The target was a DUF3168 domain-containing protein from Actinomycetes.

Target sequence: MLAEFRTTIAGALSTVEGVNGYAYRPATPRPGDAWPLLGSLERSEGVSFYVTWRVLIFLPQDERAASDWIDANYEAVVDALEPVGFVDRIEPVALNASGSDQLALQILMRGE

Starting nanobody, numbered sequentially along the chain: QLQLVESGGGLVQPGGSLRLSCAASGFDIRFYYMAWVRQPHGKGLEYIATISLSGRRIWYSDSVKGRFTISRDNAKNTLYLQMNSLKPEDTAMYYCAKTTFAEGGEFKIDYKGQGTQVTVSS

Here is the predicted structure of the unmutated complex.
Amino acid sequence: MLAEFRTTIAGALSTVEGVNGYAYRPATPRPGDAWPLLGSLERSEGVSFYVTWRVLIFLPQDERAASDWIDANYEAVVDALEPVGFVDRIEPVALNASGSDQLALQILMRGE
Amino acid sequence: QLQLVESGGGLVQPGGSLRLSCAASGFDIRFYYMAWVRQPHGKGLEYIATISLSGRRIWYSDSVKGRFTISRDNAKNTLYLQMNSLKPEDTAMYYCAKTTFAEGGEFKIDYKGQGTQVTVSS
């Protein structure tokens, strides 16, 4: 179920030092706060759908500090998420909320 | 500029072994699923192996399972394919690929290299 997997993602993320997993975006994210967003419903063989997720981690908002955070923490994040789903890729993104760009790490993944 | 450069192909007798390498530049493979695909002459591409970001999840097609081993060295930005017990039907152009995701043979290639020819014959 989507709600169960959202909670599973948040719980897995919370096992990583310096990462706080939430089921939904916090009102005021701080570096290390992480939450899943529904990405898409993708057609699979037959009429079934795979659900993709955009797992977002709010980064330090200085570009150098963001890069340092990613280098230091990406392995732990991947190690926490791969047991509960299929991690497709990781990419830095800019979130545009309320007219300002905010640095985040996006992990694209699917459930099993 | 993204680049994937395959090497290690060649002519080999049936039952022989080859090790393919794929050197990546312009991106970090550590952030992506990676795959080996092959194209026999006059035929379409087929996925033969995929490997997850950490190497924890690996898939092989039935045609190569038990004979081929995919691996990655993220520090060297390099993907490998060890091919053992080679058969004439393994003759193909072999490509390294950066993929969006492949579970059990899904076909989403973002980028592939120029390939390295593997020929298995007496």
């Amino acid at each position: 179920m989507l709600a169960e997997f959202r909670t599973t993602i948040a719980g897995a993320l919370s096992t990583v030092e310096g990462v706080n997993g939430y089921a939904y975006r916090p009102a005021t994210p701080r570096p290390g706060d992480a939450w899943p967003l529904l990405g898409s419903l993708e057609r699979s063989e037959g009429v079934s759908f795979y659900v993709t997720w955009r797992v977002l981690i709010f980064l330090p908002q200085d570009e150098r500090a963001a890069s340092d955070w990613i280098d230091a923490n990406y392995e732990a994040v991947v190690d926490a998420l791969e047991p509960v789903g299929f991690v497709d890729r990781i990419e830095p993104v800019a979130l545009n909320a309320s007219g300002s760009d905010q640095l985040a790490l996006q992990i694209l993944m699917r459930g099993e | 500029q993204l680049q994937l450069v395959e090497s290690g192909g060649g002519l080999v007798q049936p039952g022989g072994s080859l090790r393919l390498s794929c050197a990546a530049s312009g991106f970090d493979i550590r952030f992506y699923y990676m795959a080996w695909v092959r194209q026999p002459h006059g035929k379409g591409l087929e996925y033969i192996a995929t490997i997850s970001l950490s190497g924890r999840r690996i898939w092989y097609s039935d045609s190569v399972k038990g004979r081929f081993t995919i691996s990655r060295d993220n520090a060297k930005n390099t993907l490998y394919l060890q091919m053992n017990s080679l058969k004439p039907e393994d003759t193909a152009m072999y490509y390294c690929a950066k993929t969006t995701f492949a579970e059990g043979g899904e076909f989403k290639i973002d980028y592939k290299g120029q390939g390295t020819q593997v020929t298995v014959s007496s």

All structures and binding outcomes described here were computed, and none was measured experimentally.

The first mutant changed the binder's F to K at position 101 and E to T at position 103, giving a large predicted loss against the starting template. F101 had rested against target F86, D88 and R110, whereas E103 only grazed target Y50. The mutant could not be placed reliably. Losing the aromatic ring was the likelier cause, although the mutations were not separated.

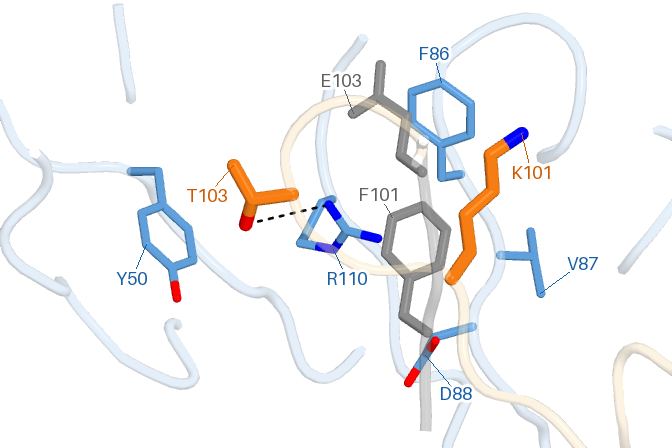
F to K at position 101 and E to T at position 103, with old side chains gray, new ones orange and target residues, including Y50, F86, D88 and R110, blue. Here and below, any dashes link polar atoms that lie close in one sampled model; the description keeps to bonds found in a majority of the models.

Combining F to S at position 31 with S to G at position 52 made a far poorer predicted binder. F31 had lain against target Y74 and I90, and S52 had hydrogen-bonded to target E82. Removing a ring and a hydroxyl left no dependable model, and either could have mattered.

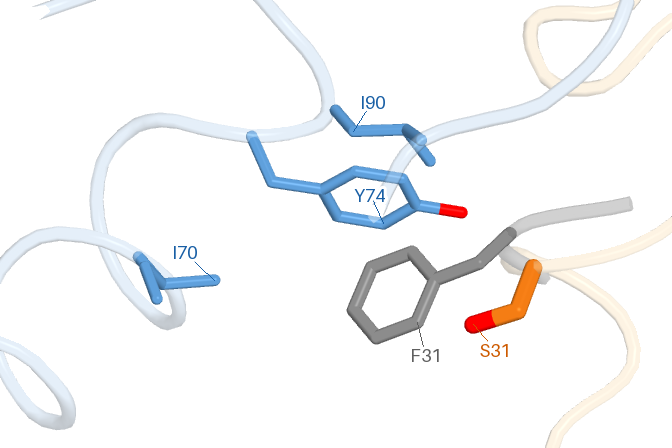
F to S at position 31, beside target I70, Y74 and I90.

L to T at position 53, with T to Y at position 100, brought a large predicted loss. L53 had nestled among target V78, V87, R89 and I90, while T100 lightly touched target D88 and R89. No convincing pose emerged. Threonine may have covered the largely nonpolar patch poorly, or tyrosine may have crowded its neighbours.

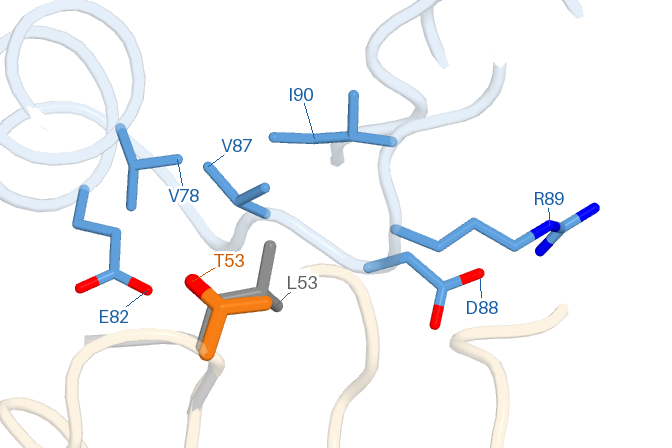
L to T at position 53, overlaid on the template's pose, among target V78, V87, R89 and I90.

A mutant carrying R to K at position 57 and T to K at position 99 was a much poorer predicted binder, with an uncertain pose. R57 had hydrogen-bonded to the target backbone at E82 and G85, leaned on F86 and formed a salt bridge with E112. Lysine keeps the charge but lacks the flat guanidinium group that suits such a network. The added lysine at position 99, where threonine had skimmed target D88, may also have contributed.

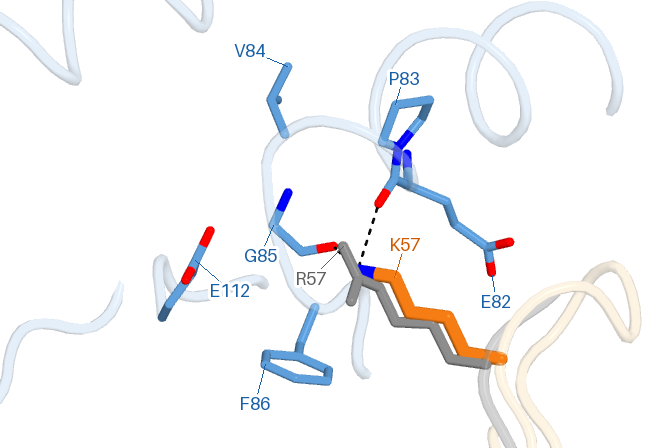
R to K at position 57, near target E82, G85, F86 and E112.

Changing S to Q at position 54 and T to W at position 100 produced a large predicted loss. S54 had hydrogen-bonded to target E82, and T100 had sat near target D88 and R89. Both replacements were bulkier, suggesting crowding, though there was no reliable structure in which to check.

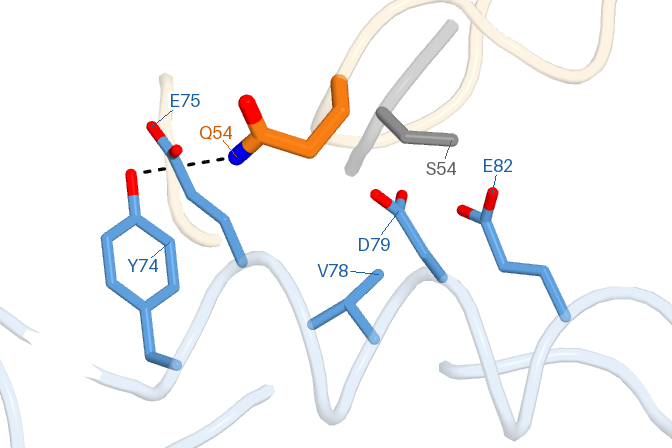
S to Q at position 54, near target V78, D79 and E82.

R to K at position 56, together with E to G at position 106, gave a predicted gain. K56 kept the salt bridge to target D79 but gave up arginine's contacts with E82. G106 made a backbone hydrogen bond to target R110, which the glutamate had scarcely reached. Elsewhere, binder S54 gained a backbone hydrogen bond to target E82, and binder F101 reached target L108. Against this, binder Y33 lost its packing with target V87 and D88, and binder K98 approached the like-charged target R89. The loops may have settled more favorably overall, but neither mutation could be credited alone. This mutant became the template.

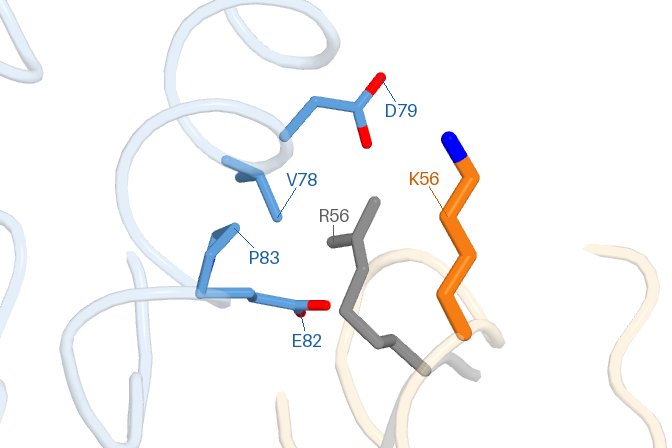
R to K at position 56, beside target D79 and E82.

On this template, F to N at position 31 with G to D at position 105 caused a large predicted loss. F31 had covered target I70, Y74 and I90, and G105 had brushed target Y50 and R110. The mutant's placement was unresolved. Polar asparagine probably suited the hydrophobic patch poorly, but the aspartate could also have been responsible.

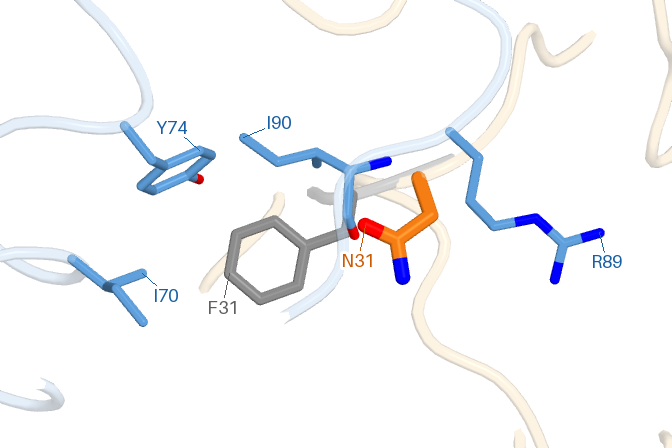
F to N at position 31, near target I70, Y74, R89 and I90.

Pairing L to V at position 53 with R to K at position 57 yielded a far poorer predicted binder, with no trustworthy pose. Although both mutations were conservative, valine may have been too short to span target V78, V87 and I90, and lysine may have failed to link target E82, G85 and E112.

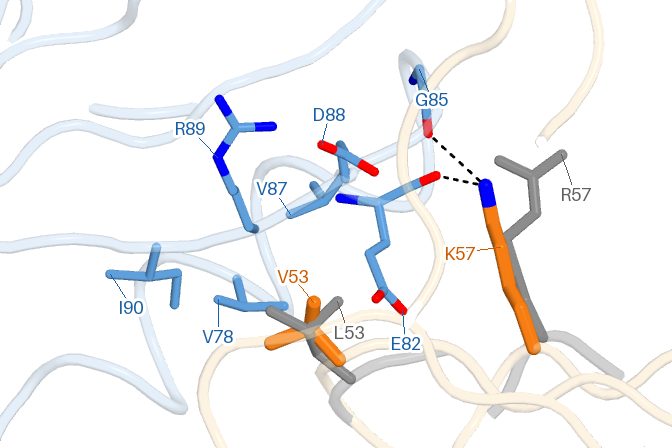
L to V at position 53 and R to K at position 57, with target V78, E82, G85, V87 and I90.

Alone, G to D at position 105 gave a large predicted loss. D105 remained marginally in touch with target R110, without a salt bridge, and no longer reached Y50. Binder R57 lost its hydrogen bond to the backbone of target G85, while binder K98 was no longer close to target R89. These modest shifts did not readily explain so large a loss. The result did mean that the earlier pairing could not be blamed on N31 alone.

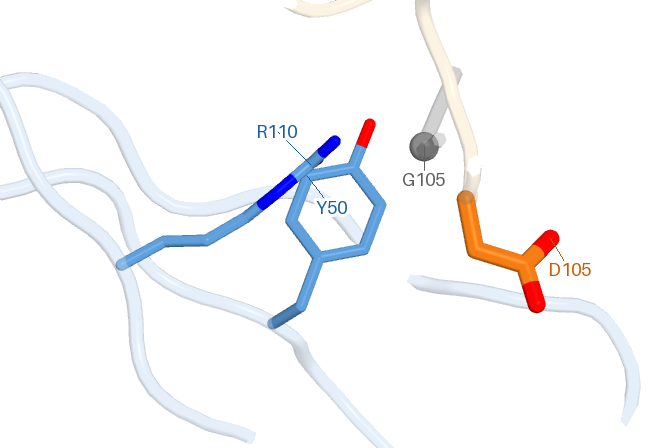
G to D at position 105, beside target Y50 and R110.

Mutating G to R at position 104 made a much poorer predicted binder. G104 had only fringe contact with target E42 and Y50, yet the mutant had no well-defined pose. The loop perhaps depended on glycine's small size or backbone freedom.

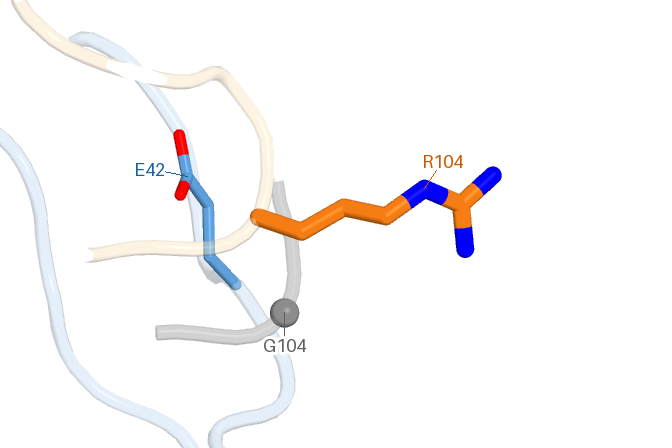
G to R at position 104, near target E42.

S to Y at position 54 led to a large predicted loss. Serine had engaged target E82 through both backbone and side chain, and tyrosine left no credible complex. Consistent with the earlier mutant containing glutamine here, the site appeared to need a small hydrogen-bond donor.

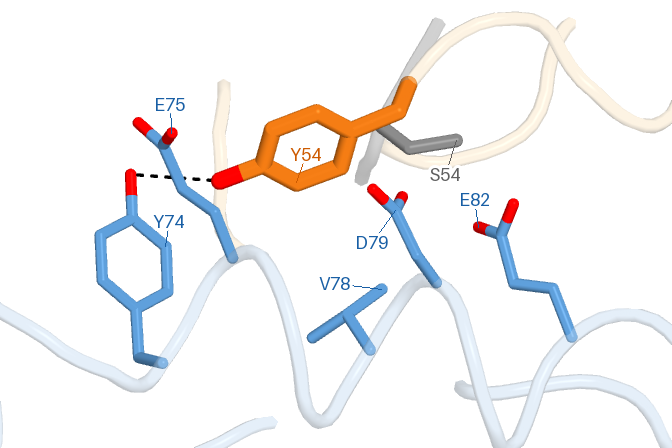
S to Y at position 54, near target Y74, V78, D79 and E82.

With A to L at position 102, the nanobody was a far poorer predicted binder and could not be positioned with confidence. A102 had hydrogen-bonded to target R110 through its backbone. Leucine could in principle do likewise, so the contacts did not explain the result.

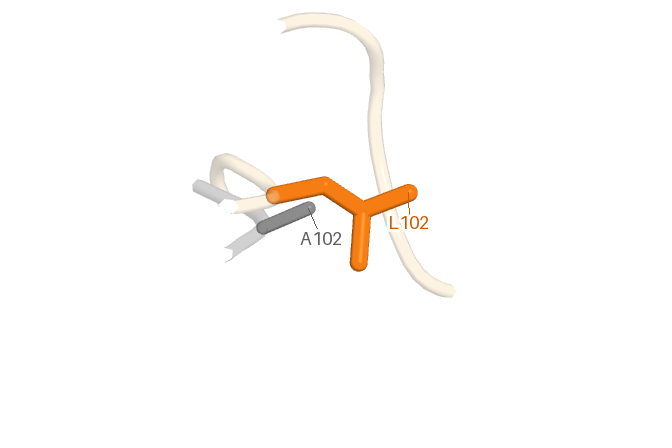
A to L at position 102, with no target residue close enough to be drawn.

Exchanging R to F at position 30 resulted in a large predicted loss. R30 had formed a salt bridge with target D71 while lying along Y74. No reliable pose remained, suggesting that a neutral ring could not replace the charge pair.

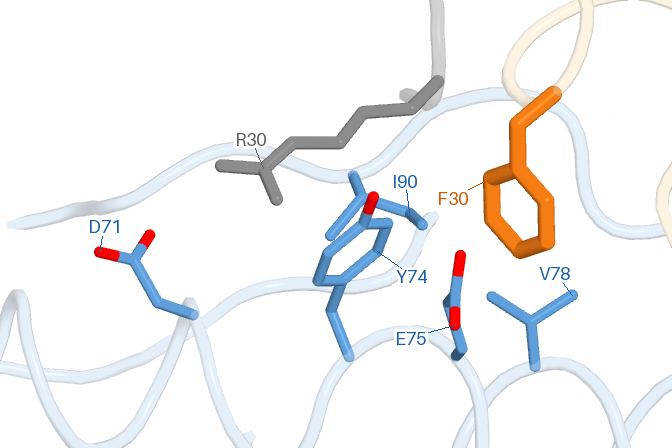
R to F at position 30, beside target D71 and Y74.

L to Y at position 53 and F to D at position 101 together gave a much poorer predicted binder, with no settled pose. Tyrosine may have overfilled leucine's site between target V78 and I90. Aspartate removed a ring that had contacted target F86, D88, L108, M109 and R110, and may have been repelled by D88.

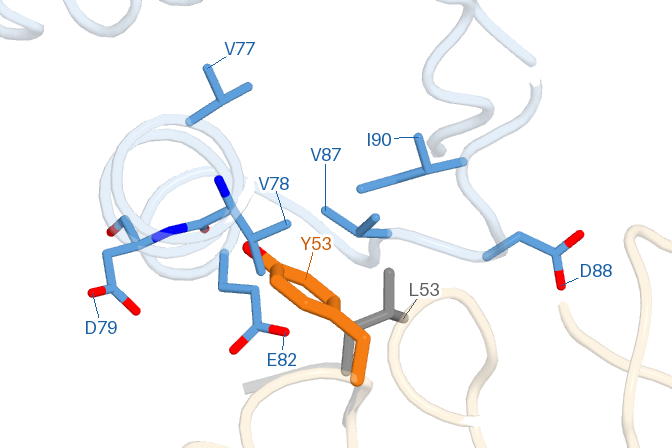
L to Y at position 53, overlaid on the template's pose, among target V78, E82, V87 and I90.

F to D at position 31 plus F to M at position 101 incurred a large predicted loss and left the binding geometry uncertain. A carboxylate would be costly to bury against target I70, Y74 and I90, while methionine lacked a flat face to offer target F86 and R110. Methionine was not tested alone, so its share was unknown.

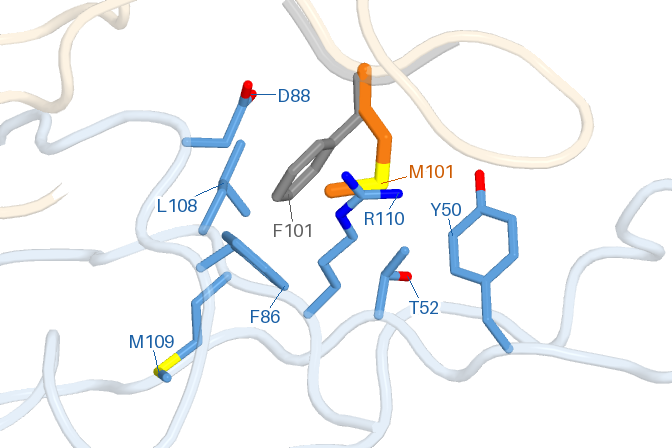
F to M at position 101, among target F86, D88, L108, M109 and R110.

Y to Q at position 33 produced a predicted gain. In the template, Y33 had retained only a backbone-to-backbone hydrogen bond with target D88, and Q33 made just a glancing contact with that residue. The local contacts therefore did not explain the gain, although shedding a bulky ring might have eased the fit nearby. The mutation was carried into the template.

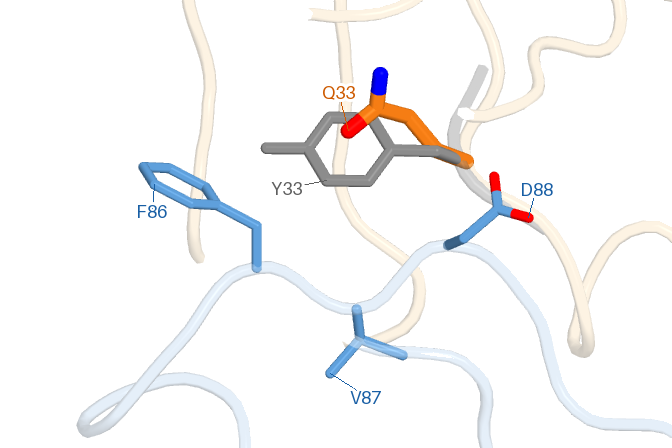
Y to Q at position 33, near target F86, V87 and D88.

E to S at position 103 left predicted binding essentially unchanged, and the template was kept. Glutamate had grazed target E42, and serine lightly touched target E42, Y50 and R110. Neither side chain seemed to contribute much at this edge of the interface.

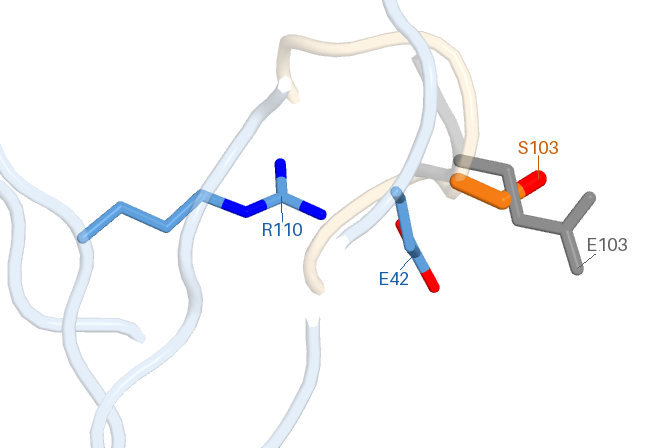
E to S at position 103, near target E42 and R110.

Changing Y to K at position 32 made a far poorer predicted binder, for which no dependable complex was obtained. Y32 had rested against target R89, so lysine probably replaced a favorable contact between ring and arginine with repulsion between positive charges.

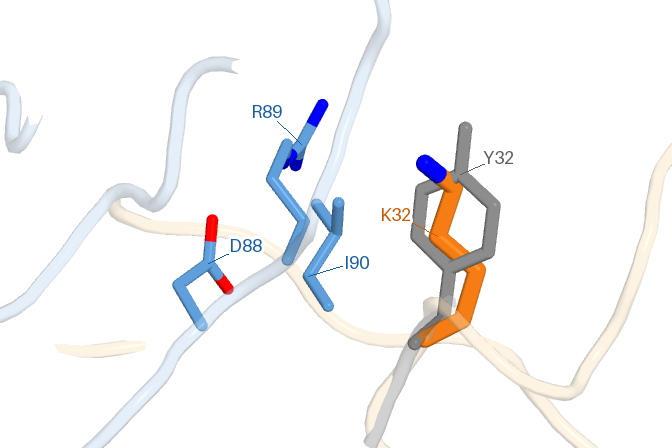
Y to K at position 32, overlaid on the template's pose, beside target D88, R89 and I90.

The best design carried R to K at position 56, E to G at position 106 and Y to Q at position 33. It was a far better predicted binder than the starting nanobody, with an interface modelled at moderate confidence.

Final sequence: QLQLVESGGGLVQPGGSLRLSCAASGFDIRFYQMAWVRQPHGKGLEYIATISLSGKRIWYSDSVKGRFTISRDNAKNTLYLQMNSLKPEDTAMYYCAKTTFAEGGGFKIDYKGQGTQVTVSS

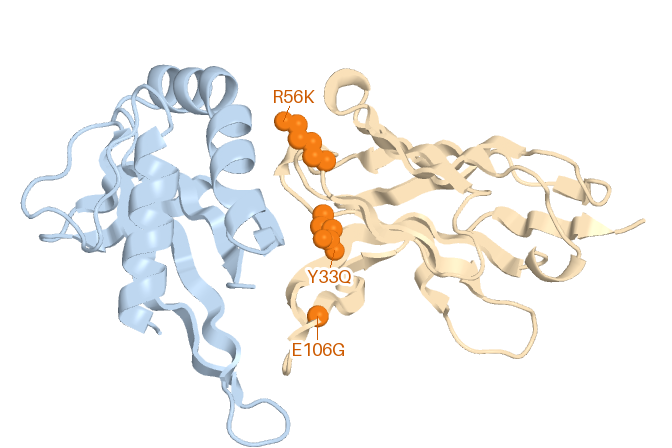
The final complex, with the target pale blue, the binder pale orange and side chains differing from the start as orange spheres.

Overall, the predictions favored three hydrophobic anchors on the binder, although each was mutated only alongside another position: an aromatic F31 against target I70, Y74 and I90, a leucine at position 53 among target V78, V87 and I90, and an aromatic F101 against target F86, L108 and R110. Around these, basic residues met the target's acids, with binder R30, K56 and R57 pairing with target D71, D79 and E112, respectively. The small hydroxyl-bearing S52 and S54 held target E82. In the final model, target R89 was met by the binder's Y32 ring, a hydrogen bond from T100 and a salt bridge from D110, while the backbones of binder A102 and G106 bonded to target R110.

The predictions also preferred glutamine to tyrosine at binder position 33 and tolerated serine at 103. They disfavored added bulk at 54 or 102, charged replacements for the glycines at 104 and 105, phenylalanine in place of R30, lysine at 32, and every combination that altered a hydrophobic anchor or R57.